# Nanobody mutations at the surface of ribosome-binding factor A

The nanobody covers a patch of *Nitrosococcus oceani* ribosome-binding factor A formed by two helical segments, a loop and nearby strand residues, where hydrophobic side chains lie among charged ones. All structures and outcomes described here are computational predictions, and none has been checked by experiment.

Target sequence: MSQEFSRARRVGELLQRELARLFQEELKDPRVKLVTVSHVRVSPDLRQAKAYVTFLGKEEDTQEQLAVLNKAAGFLQHGLSQRVELRVIPRLQFVYDDSIERGRRLSALIDKAVQKETDGESDNSTE

Starting nanobody (VHH) sequence: QVQLQESGGGLVQPGGSLRLSCAASGTSLSLIFRGWYRQAPGKERELVASIFTLRLTRYAESVEGRFTISRDNVKNTLYLQMNSLKPEDTAMYYCRDEITDSWGQGTQVTVSS

A model of the two together, with the target as the first chain:
Amino acid sequence: MSQEFSRARRVGELLQRELARLFQEELKDPRVKLVTVSHVRVSPDLRQAKAYVTFLGKEEDTQEQLAVLNKAAGFLQHGLSQRVELRVIPRLQFVYDDSIERGRRLSALIDKAVQKETDGESDNSTE
Amino acid sequence: QVQLQESGGGLVQPGGSLRLSCAASGTSLSLIFRGWYRQAPGKERELVASIFTLRLTRYAESVEGRFTISRDNVKNTLYLQMNSLKPEDTAMYYCRDEITDSWGQGTQVTVSS
Repeated sequence: MSQEFSRARRVGELLQRELARLFQEELKDPRVKLVTVSHVRVSPDLRQAKAYVTFLGKEEDTQEQLAVLNKAAGFLQHGLSQRVELRVIPRLQFVYDDSIERGRRLSALIDKAVQKETDGESDNSTE
Repeated sequence: QVQLQESGGGLVQPGGSLRLSCAASGTSLSLIFRGWYRQAPGKERELVASIFTLRLTRYAESVEGRFTISRDNVKNTLYLQMNSLKPEDTAMYYCRDEITDSWGQGTQVTVSS
């Protein structure tokens, strides 16, 4: 167990909360959540952070909305620096939290594997 | 493609106020990153104010406390409320979509007695 990994995890949890608060303040409408911050992964050296996000709205808008967040990353880092007591805010990168899509792919792979086992055993493949 | 149209410029006396508008079309995204810029004769275009979506804003030091950027989400319109105007604020004012690097045509603000 490393102090660096514990510190990175704690910074990630801090950034997740403060990013979520920033985005919540944007709307002031509790019924609408523009961006959901699932978690933030911070590098062991504390210089980089990946913020995993999902969006409300049409799925086809996901890449465009992600581009908005990444284009605004420096602007958002500045907003965070005024809210947290860190000497240096890690460089933000926003990535889509594809948990739902990964679940669908896994389900499809499981269905495909089950179908392969029932149809024949000579062509058994994993994953 | 985002299209931007500014309006609301004009001639005003020192100490006066103006409200600039920037109507946007060609997008339905609720997330936006936009700004107001200005360019005085013989100078480079400079950032005046930025907004992320609705409320997260940043201002150039020279206008802080006097200018307010805001957005009407329903009309997809960005505003710049300019109070306590000074002759130094005289410039062509432009709206920019920071995502697509699209610019409007600009609206002239002239502050003189």

Residues are numbered sequentially along each chain, without an antibody numbering scheme. All mutations are in the binder. Each variant is built on and compared with the baseline, the best design up to that point.

## CDR2 and CDR1 beside the target loop

Thr53→Gly removes a CDR2 side chain that only grazes target Glu26. It can be regarded as a predicted upgrade to binding and becomes the baseline. The binder shifts: its Phe52 reaches target Leu27, and its Leu54 forms a backbone-to-backbone hydrogen bond with target Glu26, while CDR1 loses contact with target Val35, Asp61 and Gln65. Glycine's small size and flexibility probably let CDR2 settle more closely.

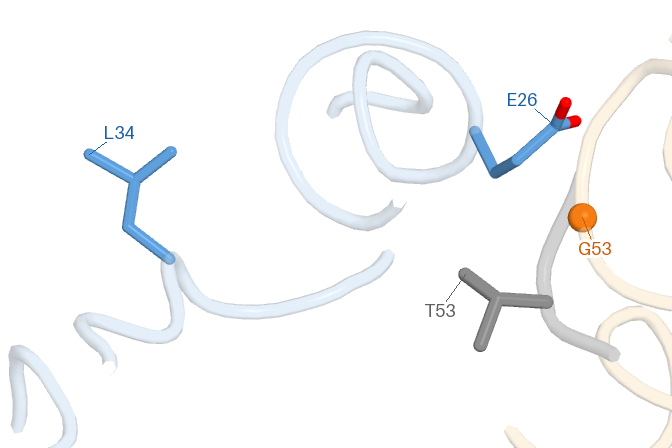
Thr53→Gly near target Glu26 and Leu34, with the old side chain gray, the new one orange and target residues blue, as in all close-ups. Dashes in these pictures mark polar contacts in a single prediction; the text follows the consensus of the predictions, so the two can differ.

Ser28→Thr + Ile32→Gly alters CDR1, where the serine touches target Arg31 and the isoleucine meets target Leu27 and Val32. In the modelled complex, this variant reduces affinity. Neither new residue holds a steady contact, and the binder moves, losing the Leu27 contact and backbone bond just gained. Removing the hydrophobic isoleucine is a plausible cause, although the mutations are not tested separately.

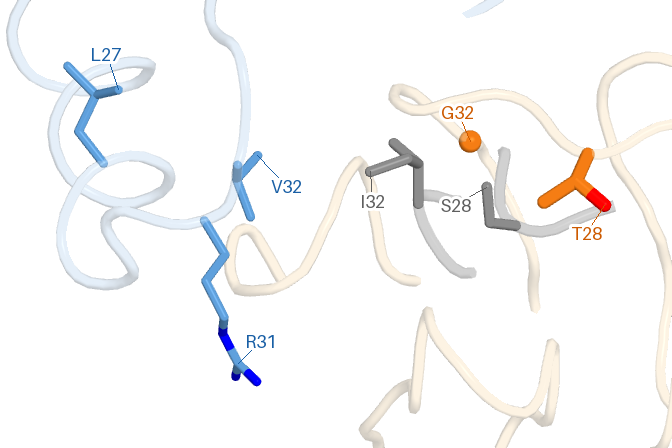
Ser28→Thr + Ile32→Gly with target Leu27, Arg31 and Val32.

Leu54→Thr + Leu56→His replaces two CDR2 leucines whose backbones hydrogen-bond to target Glu26; the second also rests against target Leu22 and Phe75. The predicted effect is weaker binding. His56 retains those hydrophobic neighbors and Thr54 brushes target Lys28, but binder positions 54–56 lose their hydrogen bonds to Glu26. This suggests that side chains can govern how well the backbone is placed.

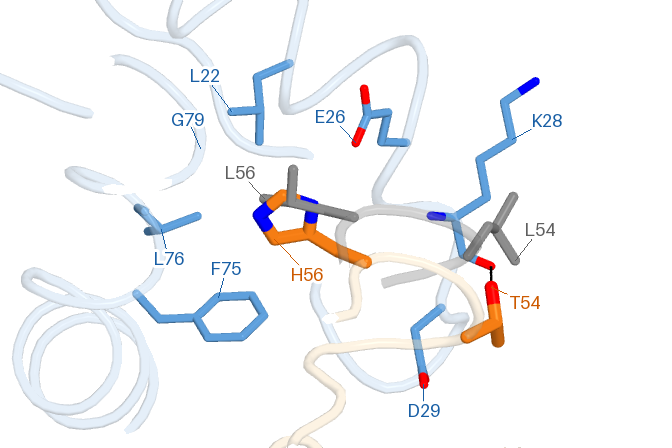
Leu54→Thr + Leu56→His with target Leu22, Glu26, Lys28 and Phe75.

## The helical face around target Phe75

Phe33→Met changes a CDR1 ring that lies against target Ala72 and Phe75. It amounts to a computed downgrade in binding. Methionine keeps both partners, and contacts even appear elsewhere, so lost contacts do not explain the result. A rigid aromatic ring may fit here better than a flexible chain.

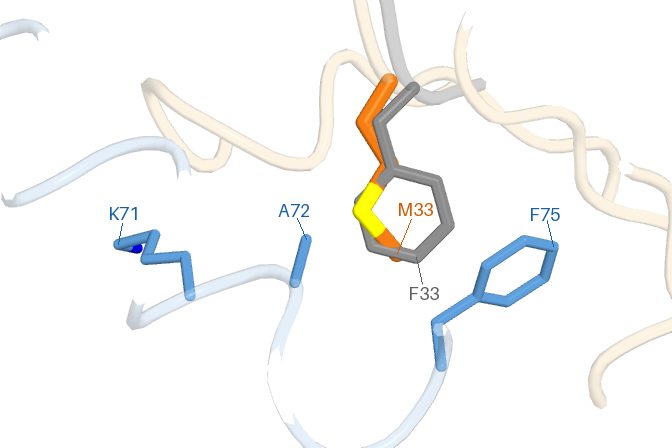
Phe33→Met with target Lys71, Ala72 and Phe75.

Gly53→Asn + Leu56→Met replaces the glycine skirting target Glu26 and the leucine touching target Leu22, Glu26 and Phe75. The variant is predicted to lower affinity. Met56 additionally reaches target Leu76 but loses its hydrogen bond to Glu26, and binder Leu54 loses its backbone-to-backbone bond. Asn53 makes only glancing contacts. Either mutation could be disturbing the CDR2 backbone.

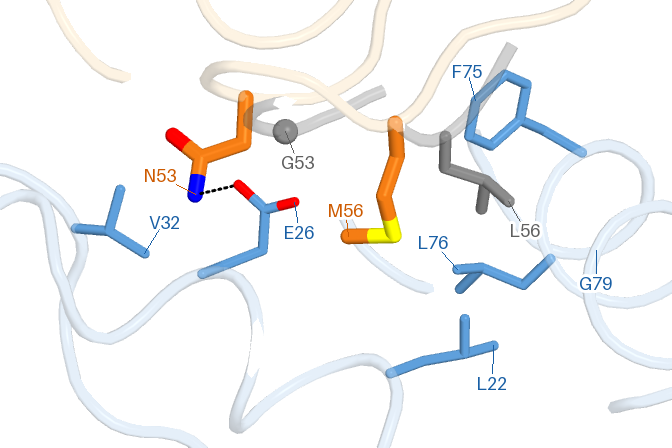
Gly53→Asn + Leu56→Met with target Leu22, Glu26, Val32, Phe75 and Leu76.

Arg58→Ile shortens a CDR2 side chain lying along target Phe75 and His78. In the model, this reduces binding. Isoleucine touches the same residues, while binder Leu29 loses target Glu64. The contacts offer no clear explanation, though arginine's long chain and flat, charged tip may suit these rings better.

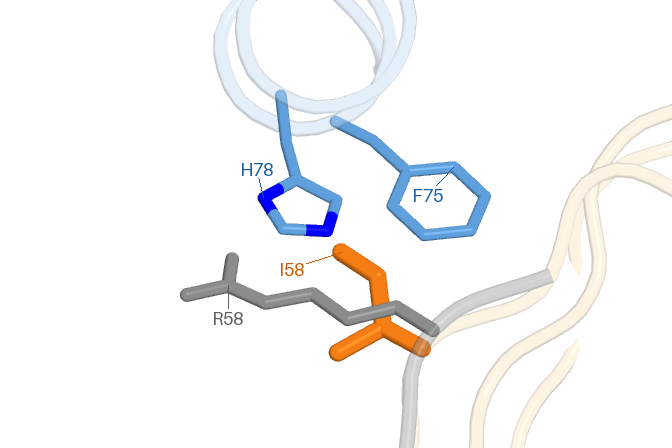
Arg58→Ile with target Phe75 and His78.

## CDR3 and the CDR2 contact with target Glu26

Asp101→Glu lengthens a CDR3 residue that forms a salt bridge with target Lys71. It is best read as neutral for predicted binding and is not retained. Glutamate keeps the bridge and adds some packing against the lysine, whose flexibility probably accommodates either acid.

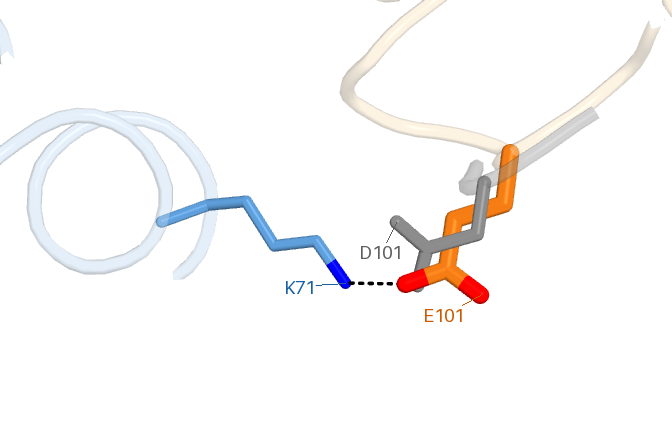
Asp101→Glu with target Lys71.

Leu54→Lys + Thr100→Ser changes the leucine whose backbone bonds to target Glu26 and a CDR3 threonine with no persistent target contact. Computed affinity is about the same, and the baseline stands. Lys54 preserves the hydrogen bonds and leans against Glu26, while Ser100 also lacks a steady partner. Position 54 appears to act mainly through its backbone.

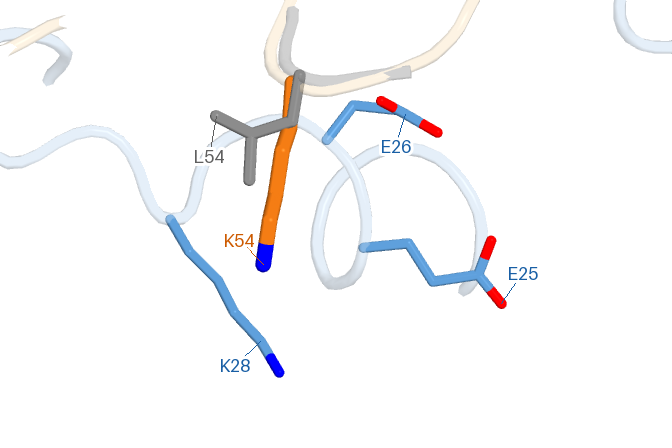
Leu54→Lys with target Glu25, Glu26 and Lys28.

## CDR2 between the target helices

Leu56→Arg puts a charge in place of the leucine that meets target Leu22, Glu26 and Phe75. Predicted binding falls sharply. Arginine keeps these neighbors but approaches the like-charged target Arg83 and loses the hydrogen bond to Glu26. Binder Phe52 also loses target Leu27 and Leu76, and binder Leu54 its backbone-to-backbone bond. Repulsion and extra length in a largely hydrophobic site probably displace CDR2.

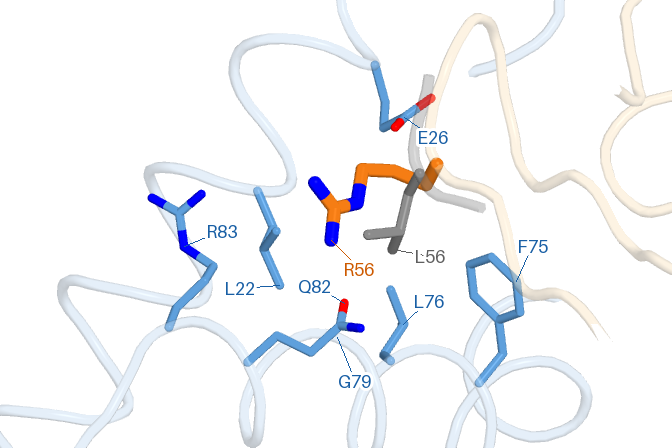
Leu56→Arg with target Leu22, Glu26, Phe75 and Arg83.

Phe52→Ile + Gly53→Phe moves an aromatic ring one position along CDR2. The original ring contacts target Leu27, Ala72, Phe75 and Leu76, whereas the glycine scarcely meets Glu26. This is a large predicted downgrade in binding. Ile52 retains only Phe75, and Phe53 reaches target Phe23 and Leu27. The relocated ring apparently cannot compensate, though losing the glycine may also contribute.

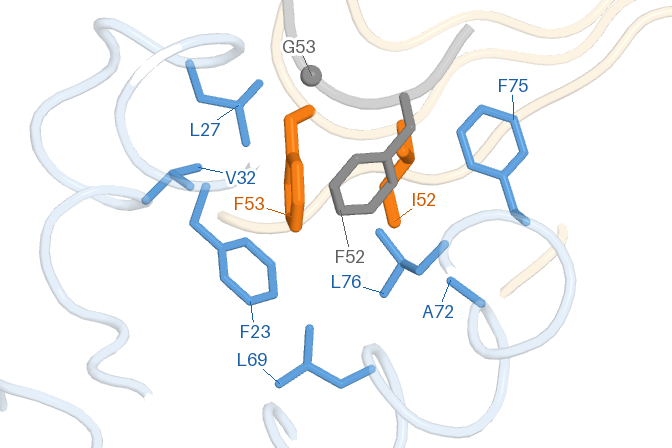
Phe52→Ile + Gly53→Phe with target Phe23, Leu27, Ala72, Phe75 and Leu76.

## CDR1 and the flanks of the interface

Leu29→Trp + Arg55→Ser replaces a CDR1 leucine touching target Glu64 and a CDR2 arginine whose backbone bonds to target Glu26. The variant enhances modelled affinity and becomes the baseline. Trp29 spreads across target Val32, Val35, Gln65 and Val68, while Ser55 keeps the backbone bond and adds a side-chain bond to Glu26. Both broader hydrophobic coverage and the added polar interaction could help.

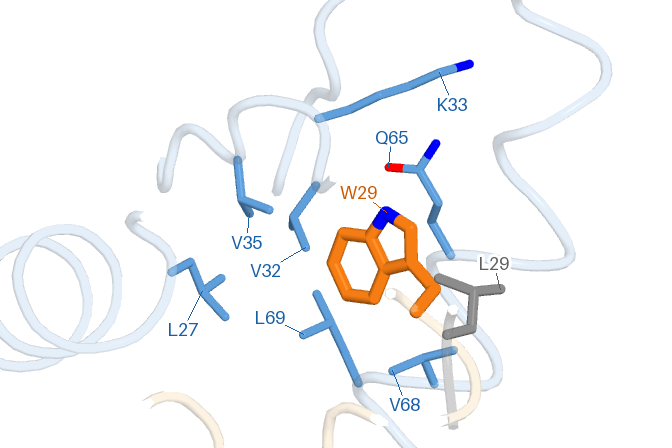
Leu29→Trp with target Val32, Val35, Gln65 and Val68.

Thr57→Tyr enlarges a CDR2 residue in marginal contact with target Phe75. Its computed effect is to weaken binding. Tyrosine likewise only skims Phe75, so the ring gains no evident packing; the contacts do not explain the decline.

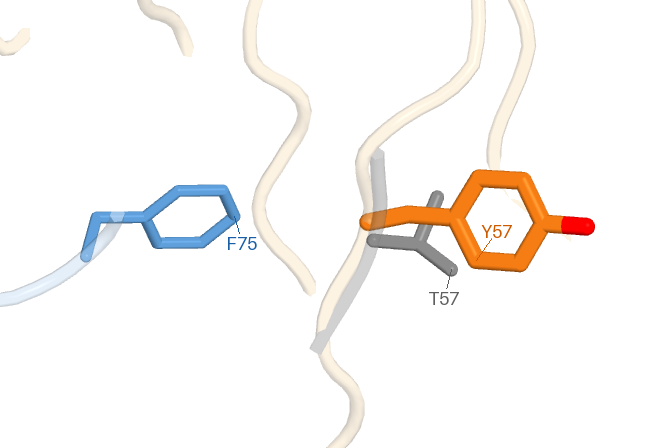
Thr57→Tyr with target Phe75.

Ser28→Ile + Glu98→Lys replaces a CDR1 serine that now touches target Arg31 and hydrogen-bonds to its backbone, along with a CDR3 glutamate grazing target Lys71. The pair is a predicted upgrade to binding and is carried forward. Ile28 gives up the hydrogen bond but contacts both Arg31 and target Val32, and binder Phe33 gains target Lys71. Lys98 remains peripheral. Added hydrophobic contact may be responsible, but the charge reversal cannot be discounted.

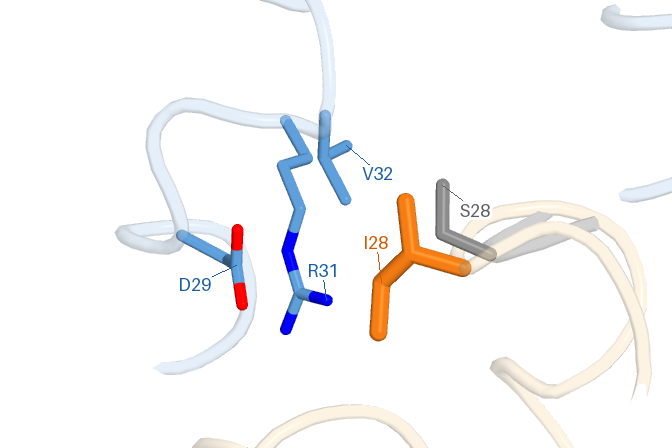
Ser28→Ile with target Asp29, Arg31 and Val32.

Leu54→Lys now appears alone, at a leucine that bonds to target Glu26 through its backbone and touches Glu26 and Lys28. The variant is affinity-neutral in the prediction and is not kept. The hydrogen bonds survive, although contact with Lys28 is lost and binder Phe33 releases target Lys71. This again suggests that the backbone matters most here.

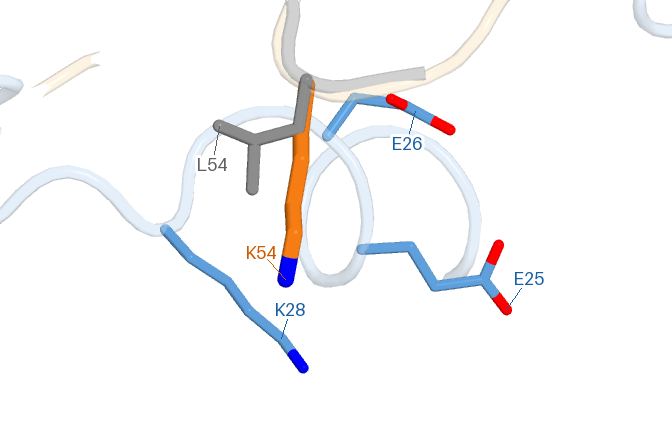
Leu54→Lys with target Glu25, Glu26 and Lys28.

Trp29→Leu restores the starting residue in place of a ring that now covers target Leu27, Val32, Val35, Gln65, Val68 and Leu69. The reversion is expected to reduce binding. Leucine reaches only Gln65, apparently being too small to span the patch. This single mutation supports a contribution from tryptophan independent of the change at binder position 55.

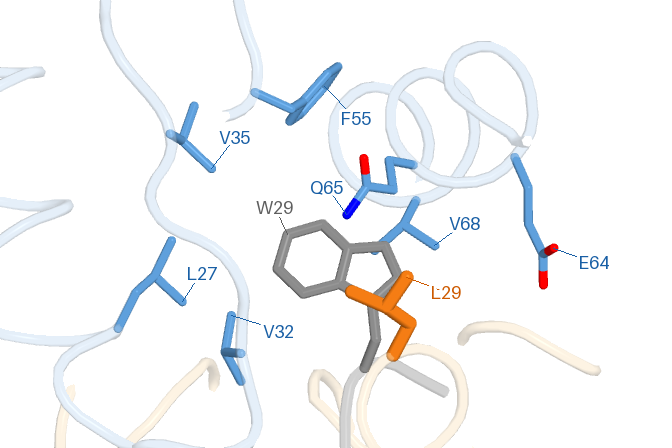
Trp29→Leu with target Leu27, Val32, Val35, Gln65 and Val68.

## The center of the helical face

Phe52→Val + Ile99→Leu changes the ring seated among target Leu27, Ala72, Phe75 and Leu76, and a CDR3 isoleucine touching target Val68. It represents a severe downgrade in predicted binding. The complex cannot be modelled with confidence, so no new contacts can be assigned. Loss of the central ring is the likelier cause, but neither replacement of Phe52 is tested alone.

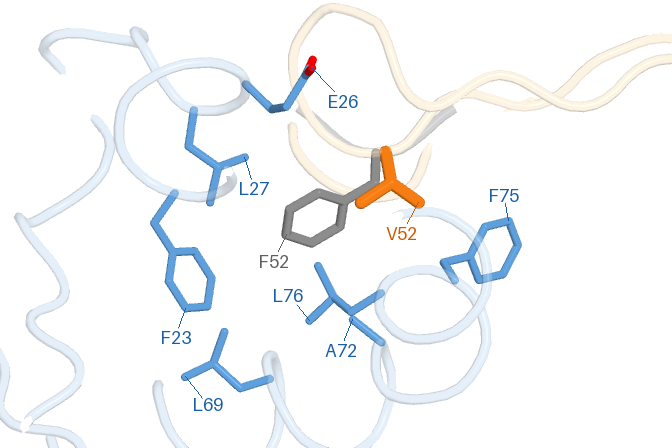
Phe52→Val with target Leu27, Ala72, Phe75 and Leu76.

## The resulting design

The best design carries Ser28→Ile + Leu29→Trp + Thr53→Gly + Arg55→Ser + Glu98→Lys. It is predicted to bind far better than the starting nanobody, with a confidently modelled interface.

Final sequence: QVQLQESGGGLVQPGGSLRLSCAASGTIWSLIFRGWYRQAPGKERELVASIFGLSLTRYAESVEGRFTISRDNVKNTLYLQMNSLKPEDTAMYYCRDKITDSWGQGTQVTVSS

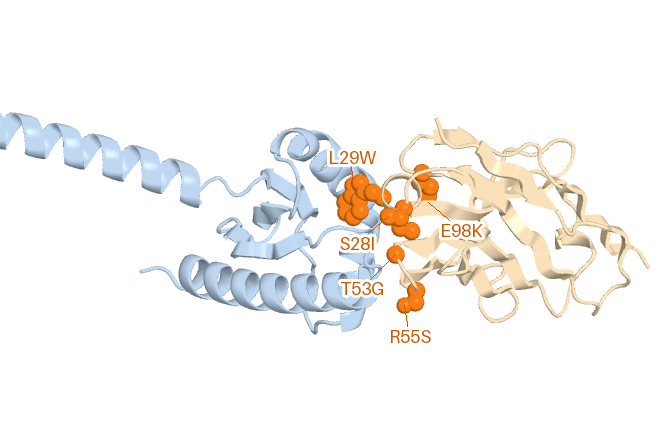
The whole final complex, with the target pale blue, the binder pale orange and side chains that differ from the start shown as orange spheres.

The predictions favor aromatic residues over the target's hydrophobic surface: binder Phe52 and Phe33 around target Ala72 and Phe75, and binder Trp29 across target Val32, Val35 and Val68. Binder Leu56 suits the site by target Leu22, and binder Arg58 is preferred to isoleucine beside target His78. Isoleucines at binder positions 28 and 32 appear to suit the target loop, though that evidence comes from paired mutations.

The models also favor a CDR2 backbone that hydrogen-bonds to target Glu26, with glycine at binder position 53 and possibly serine at 55. Position 54 accepts leucine or lysine, and position 101 accepts either acid opposite target Lys71. They disfavor replacing the aromatic anchors with aliphatic residues, placing arginine at binder position 56 near target Arg83, introducing tyrosine at binder position 57, and changes that pull CDR2 away from Glu26.